Substitutions in a minibinder against the ferritin-like protein YciE

The target was the ferritin-like metal-binding protein YciE from Roseobacteraceae, possibly a single domain of it.

Target sequence: MKVNDFQDLYIAELSELRSVEAQMADHLGALATQATNTSLADAITAHRNATENHRDRIDTLLQGHGATAGDSHDDASMHAILAETDKWAEMIDDSNLRDAGLIASLQRMEHYEIAVLGTLASWASKLGYDHDATVLSGILEDDKVCDARLTQIAQNGIDTKLH

Starting binder sequence: MSDAEIFEKLLARAKGIMNAILTQPEYADQYVKNLRHALRKIARHIREIEDEEMREEFRERLRDAVEDVLAELEDEDVRRQVRRIYEEAVA

Here is the predicted structure of the unmutated complex.
């Protein structure tokens, strides 16, 4: 799709965000099984459920803009982050080190999402798409909460076991 | 992009929104707001086209697309809203 104006840019980037959420939702289940710390595994599972909900809500926003298959974008950044996550999980045998690596990778995913969502919520407001902005801001807050939870899990149960 | 390519893209998007109104009526209020924006954009594009025959063709195609969805809409309030935003956009 060629981007010819601000509305096109917004819809294209919203389509890319849908890909980000879809890729994460597809991958987080396997990542949960790789976590040894039970609080971490539970947090990843909860985040997968939230991410599936976020993907579906973004789909609804896209449908409300008449988005088609030609508007779809596969996000290369999230694909690469997930590939690196899998690579590091395979390389680390120690369960505490592997859990620390998983948290680091998950927080990179969250911060990528947070950056994208912040921009899209702002653009939606400027375009007069107030419903979109509300939905995207809610997703953004969910991701910030998830990121903070991962920090707590690291500090309280994983980092204390690293030497 | 040519005037015709821009029109085809804008019309396809408006048709997609109208299909969403038909198939997902629980979101109709928000979709009607999105459709208003899309119809204003098409109408503005048509007014800026220099070729009068092309303008007339595109106006007719837009009108036909909107009339098709108006005929399929069962909810009188939604039908009234869609008609109103179309008439406002092309005025």
């Amino acid at each position: 799709m060629k981007v010819n104006d601000f509305q096109d840019l917004y819809i294209a980037e919203l389509s890319e965000l849908r890909s980000v959420e879809a890729q994460m939702a597809d991958h987080l289940g396997a990542l949960a099984t790789q976590a040894t710390n039970t609080s971490l595994a539970d947090a990843i599972t909860a985040h997968r459920n939230a991410t599936e909900n976020h993907r579906d809500r973004i789909d609804t926003l896209l449908q409300g803009h008449g988005a088609t298959a030609g508007d779809s974008h596969d996000d290369a950044s999230m694909h690469a982050i997930l590939a690196e996550t899998d690579k590091w999980a395979e390389m680390i045998d120690d369960s505490n080190l592997r859990d620390a690596g998983l948290i680091a990778s998950l927080q990179r995913m969250e911060h990528y999402e947070i950056a994208v969502l912040g921009t899209l919520a702002s653009w939606a407001s400027k375009l007069g798409y107030d419903h979109d902005a509300t939905v995207l801001s809610g997703i953004l807050e969910d991701d910030k909460v998830c990121d903070a939870r991962l920090t707590q899990i690291a500090q309280n149960g994983i980092d204390t076991k690293l030497h | 992009m040519s005037d015709a390519e821009i029109f085809e893209k804008l019309l396809a998007r408006a048709k997609g929104i109208m299909n969403a109104i038909l198939t997902q009526p629980e979101y109709a209020d928000q979709y009607v707001k999105n459709l208003r924006h899309a119809l204003r954009k098409i109408a503005r594009h048509i007014r800026e086209i220099e070729d009068e025959e092309m303008r007339e063709e595109f106006r007719e195609r837009l009108r036909d697309a909107v009339e098709d969805v108006l005929a399929e809409l069962e909810d009188e309030d939604v039908r009234r809203q869609v008609r109103r935003i179309y008439e406002e956009a092309v005025a």

All structures here were computed, as was every verdict on whether a substitution strengthened, weakened or maintained binding, and none of it was measured.

The first candidate carried G16->Y in the binder's first helix and scored below the starting design. G16 had only grazed the target's Q63 and G66, and with tyrosine there the complex could not be modelled reliably. Glycine lets a helix lie very close to its partner, so a large ring may simply have had no room.

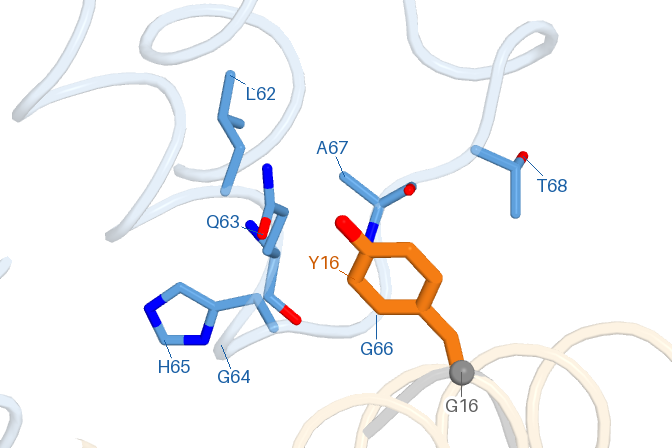
G16->Y laid onto the starting pose near target L62 to T68, with the old side chain gray, the new one orange and target residues blue, as in all the close-ups. Throughout, dashed lines are the polar contacts of just the one model drawn; the description keeps to bonds found in a majority of the models.

R13->N, in the same helix, underperformed the start in silico. The binder's R13 had formed salt bridges with the target's D8 and D71 while lying against H65 and G66. The variant had no dependable binding mode. Asparagine is short and neutral, so it presumably could neither span that distance nor complement the aspartates.

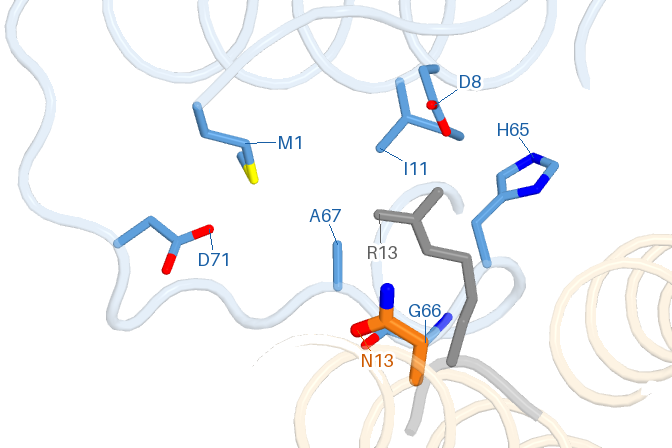
R13->N with target D8, I11, H65, G66 and D71.

With K41->R in the binder's second helix, predicted affinity decreased. K41 had made a salt bridge to target D5 and a hydrogen bond to Q7, whereas the arginine version could not be placed with any certainty. Since the charge was preserved, the size or hydrogen-bonding geometry of lysine's compact tip may have mattered too.

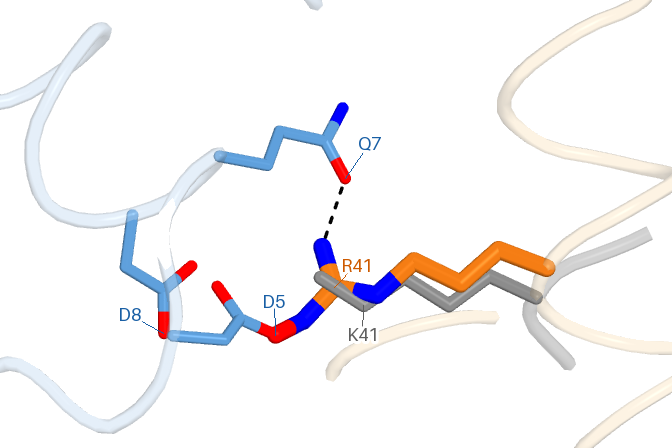
K41->R with target D5, Q7 and D8.

Q24->E, in the loop between the binder's first two helices, was expected to hurt. The glutamine had hydrogen-bonded to target Q63, and the glutamate left the docking uncertain. The two side chains are nearly the same shape, which suggests that a negative charge was unwelcome beside this part of an acidic target.

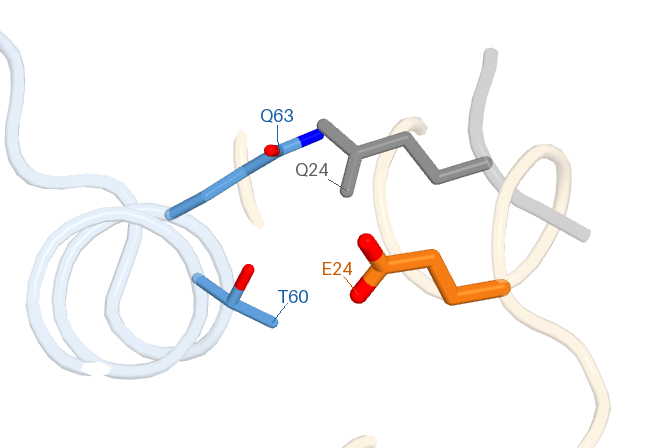
Q24->E with target T60 and Q63.

The next candidate, K41->E, scored below the start. In place of the lysine's links to target D5 and Q7, no trustworthy arrangement emerged. Reversing the charge would set one carboxylate against another at D5, probably turning an attraction into a repulsion.

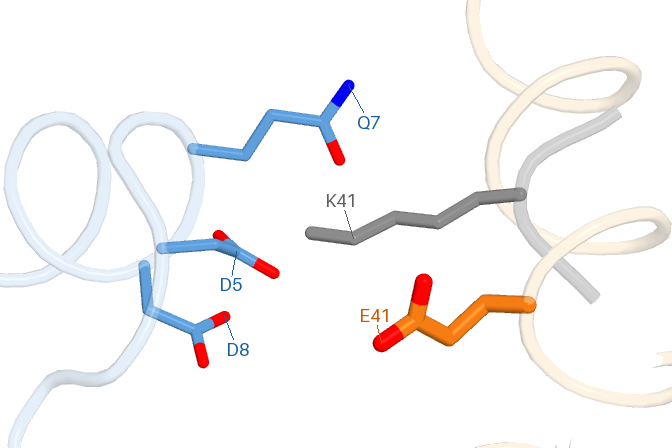
K41->E with target D5, Q7 and D8.

G16->E was expected to reduce affinity. Where the binder's glycine had sat lightly against target Q63 and G66, glutamate gave an unresolved complex. An aromatic and an acidic replacement had now fared alike, making lack of space the simplest shared explanation.

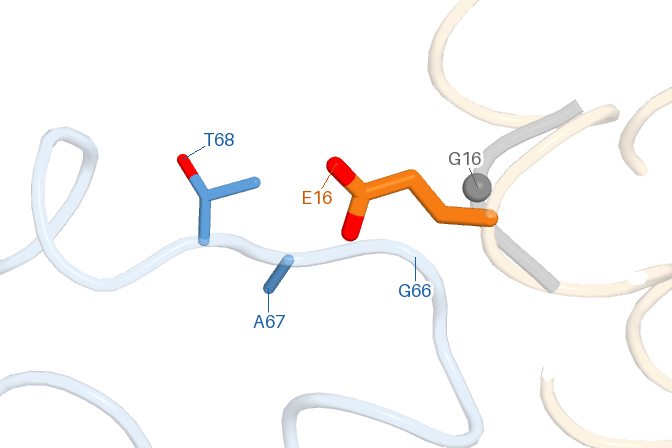
G16->E with target G66, A67 and T68.

I85->A, in the binder's fourth helix, outperformed the start in silico and became the current lead. Neither residue made consistent contact with the target, so the contacts did not explain the gain. Alanine favors helices and might have altered how the binder's own bundle settled, but that is conjecture.

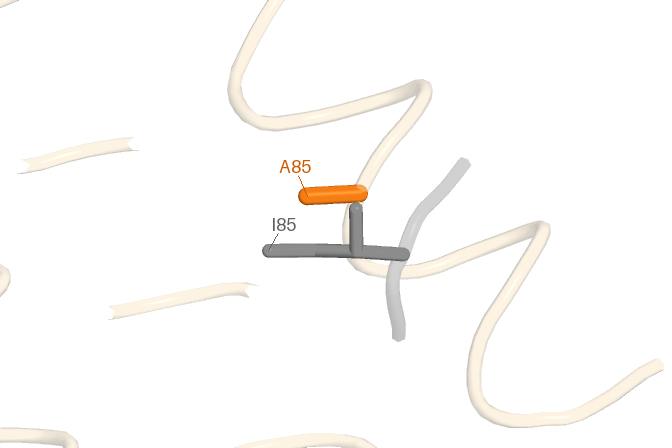
I85->A, with no target residue near enough to be drawn.

On that background, Y31->K in the second helix lowered predicted affinity. The tyrosine had rested on target T60 and G64, but the lysine found no lasting partner. Elsewhere, the binder's Y27 lost its contact with T60, while its Q30 gained a contact with target Y129 and hydrogen bonds to the backbone of D130 and H131. Those additions evidently did not make up for the loss, perhaps because a flexible, charged chain covers a small threonine and glycine patch less well than a flat ring.

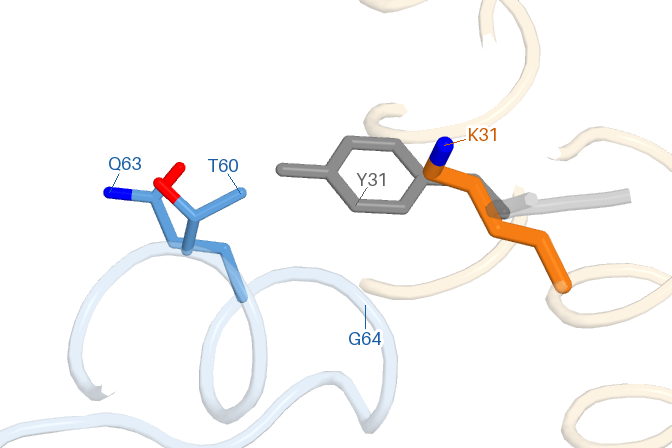
Y31->K with target T60, Q63 and G64.

Q24->M was expected to enhance affinity, and it joined I85->A in the current lead. The binder's loop gave up its hydrogen bond to target Q63 for just a light touch on that residue, so the contacts offered little explanation. An exposed hydrogen bond often contributes little because water can replace it. Taken with the glutamate result, this suggested that the position preferred an uncharged side chain and did not need a polar one.

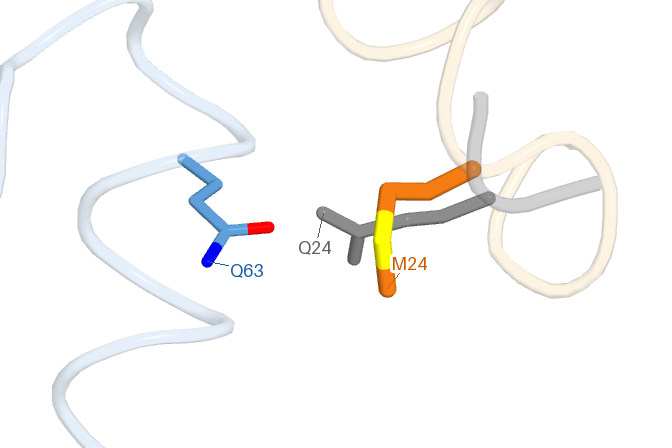
Q24->M with target Q63.

K33->Y, in the second helix, scored below the current lead. The lysine had not engaged the target in any sustained way, and the tyrosine added a hydrogen bond to the backbone of target G128. The contacts therefore did not account for the drop, though removing a positive charge near target D130 could have played a part. An extra hydrogen bond did not guarantee a better prediction.

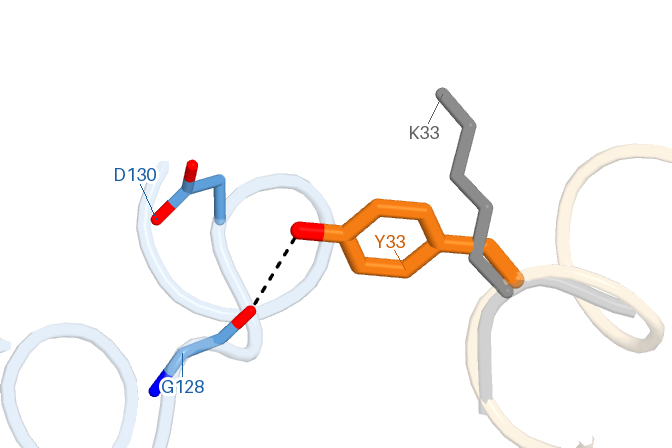
K33->Y with target G128 and D130.

Predicted affinity fell with H37->N, one turn further along that helix. The binder's histidine had leaned against target Y129, and the asparagine no longer held that contact. Asparagine can mimic some of histidine's hydrogen bonding but has no ring, so the likely loss was the surface offered to the tyrosine.

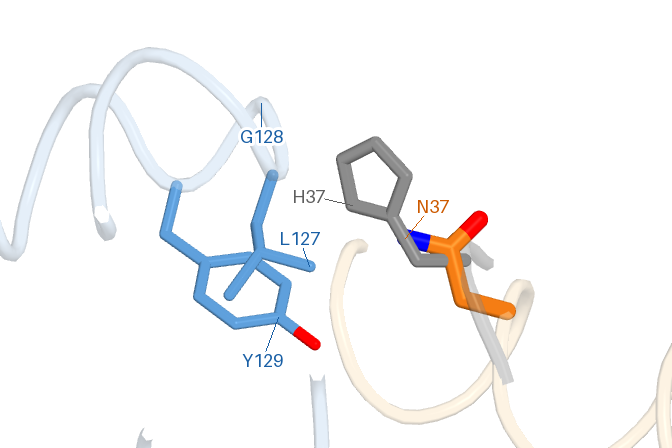
H37->N with target L127, G128 and Y129.

K41->L scored far below the current lead. The lysine had still been paired with target D5 and Q7, and with leucine no credible complex was found. A hydrocarbon side chain can supply neither a salt bridge nor a hydrogen bond. With arginine, glutamate and leucine all falling short, the site appeared to need both the charge and the shape of lysine.

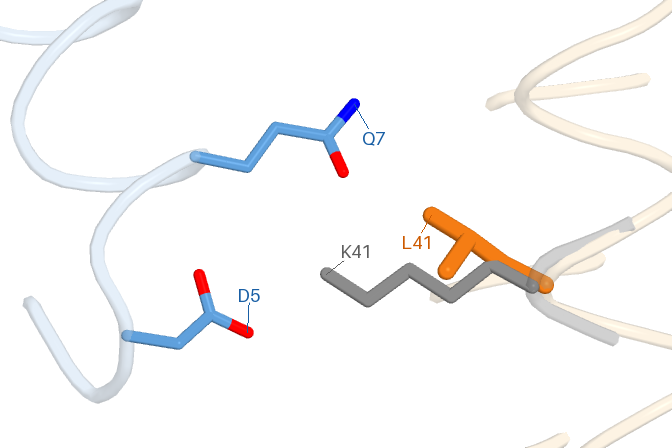
K41->L with target D5 and Q7.

A candidate combining R13->K and A20->M, both in the first helix, underperformed by a wide margin in silico. In the current lead, R13 had a salt bridge to target D8 and a hydrogen bond to the backbone of H65, while A20 just brushed Q63. The double variant's position on the target was indeterminate. Lysine may have lacked arginine's ability to serve two partners at once, or methionine may have crowded Q63, but neither substitution was tested alone.

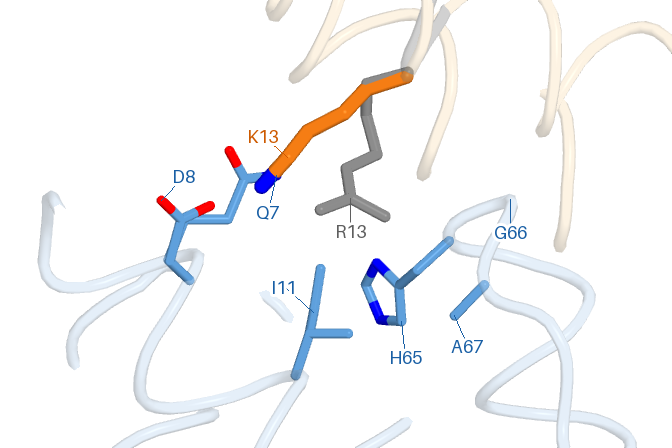
R13->K, from the candidate that also carried A20->M, laid onto the earlier pose with target D8, I11, H65 and G66.

Y31->F was expected to help and was carried into the current lead. Just before the change, the binder's tyrosine had contacted target T60, Q63 and G64 and made a hydrogen bond to the T60 backbone. Phenylalanine kept only the contacts with T60 and G64. The ring thus seemed to be the useful part, and the hydroxyl may have cost more to strip of water than its hydrogen bond returned.

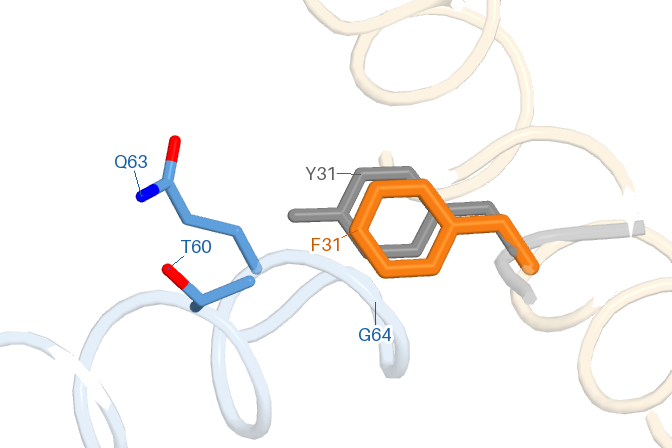
Y31->F with target T60, Q63 and G64.

F31->S brought a large decrease in predicted affinity. The phenylalanine had covered target T60 and G64, whereas serine scarcely reached G64. The binder's R13 also lost its hydrogen bond to the H65 backbone, while its Y27 came against target H131 and its Q30 bonded to that residue's backbone. As with lysine here, removing the ring seemed to shift the binder toward H131 without recovering what was lost.

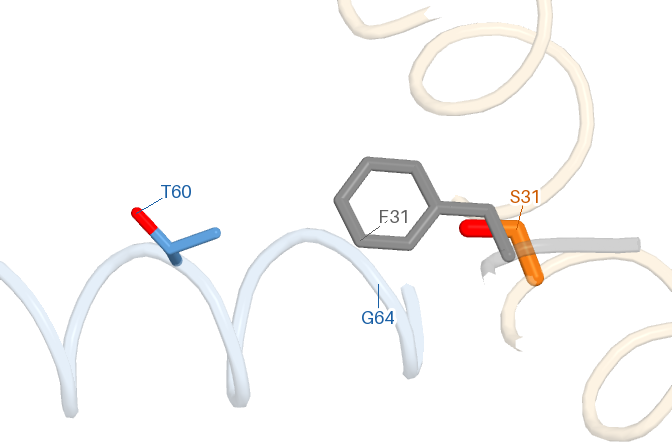
F31->S with target T60 and G64.

I17->Q, in the first helix, scored below the current lead. Both side chains lay against target H65, but the binder's R13 lost its hydrogen bond to that residue's backbone. Trading a compact, branched side chain for a longer, flexible one may have loosened the fit along this stretch, although the contacts changed too little to be sure.

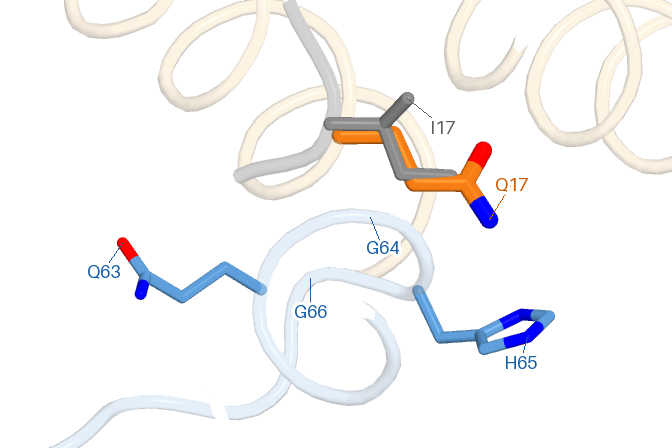
I17->Q with target Q63, G64, H65 and G66.

K9->Y, nearer the start of that helix, was expected to reduce affinity sharply. The binder's lysine had formed a salt bridge with target D8, and the tyrosine variant settled into no convincing pose. A bulky, neutral ring cannot replace that charge pairing, which suggested that D8 was best served by positive charges from both K9 and R13.

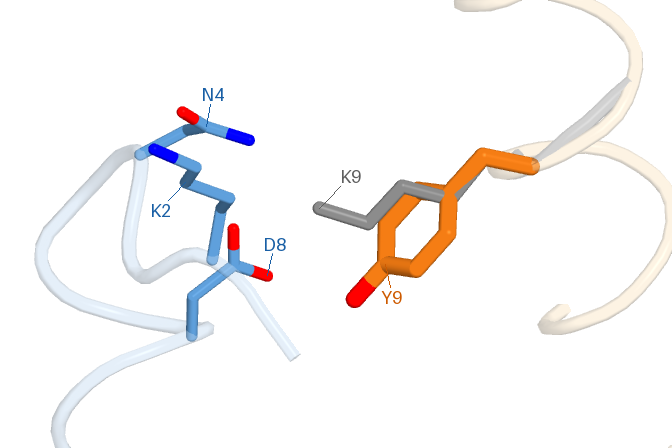
K9->Y laid onto the earlier pose with target K2, N4 and D8.

Together, I17->T and Y27->N, in the first and second helices, increased predicted affinity, and both were kept. Where I17 had rested on target H65, threonine contacted G64 and hydrogen-bonded to the backbone of G64 and G66. Where Y27 had lain against target T60, asparagine made only marginal contact. The binder's N34 lost its contact with H65, and R13 again lost its hydrogen bond there, so that bond alone was unlikely to explain the I17->Q result. Threonine keeps isoleucine's branching and adds a hydroxyl close to the helix, a plausible match for exposed target backbone. Still, the gain could not be assigned to either substitution separately.

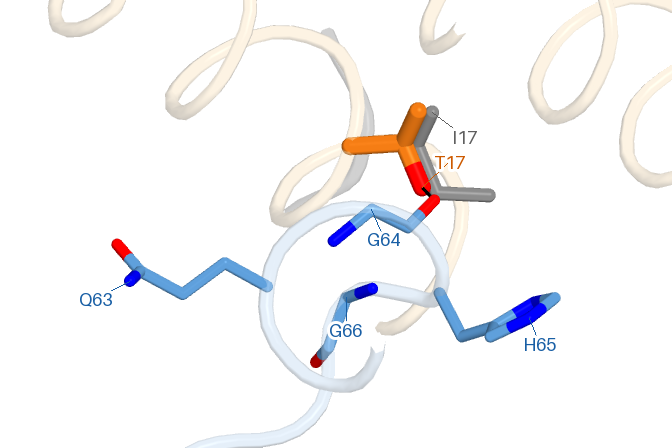
I17->T, from the candidate that also carried Y27->N, with target Q63, G64, H65 and G66.

That candidate was the best overall. It carried I17->T, Q24->M, Y27->N, Y31->F and I85->A, scored far above the starting design, and had a confidently modelled interface.

Final binder sequence: MSDAEIFEKLLARAKGTMNAILTMPENADQFVKNLRHALRKIARHIREIEDEEMREEFRERLRDAVEDVLAELEDEDVRRQVRRAYEEAVA

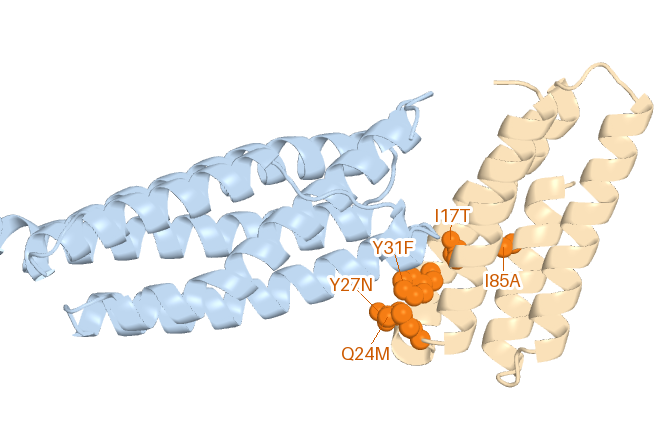
The whole final complex, with the target pale blue, the binder pale orange and the side chains that differ from the start as orange spheres.

The predictions favored a binder that met the acidic start of the target with positive charges: K9 and R13 for target D8, and K41 for target D5 and Q7. Every candidate that altered one of these lost a reliable pose, even with arginine at position 41. Along target T60 to G66, they favored a close fit, with glycine at binder position 16 and an aromatic ring at 31, preferably phenylalanine, over T60 and G64. The binder's T17 and N34 supplied hydrogen bonds to the backbone there, although T17 was only tested alongside N27, and the uncharged M24 and small A20 lay against target Q63. On the neighboring patch, the predictions favored keeping the ring of binder H37 on target Y129, while the untested Q30 rested on H131. The things to avoid were bulk at binder position 16, acidic side chains at 16, 24 and 41, a long polar chain at 17, loss of the rings at 31 and 37, and tyrosine in place of the lysines at 9 and 33.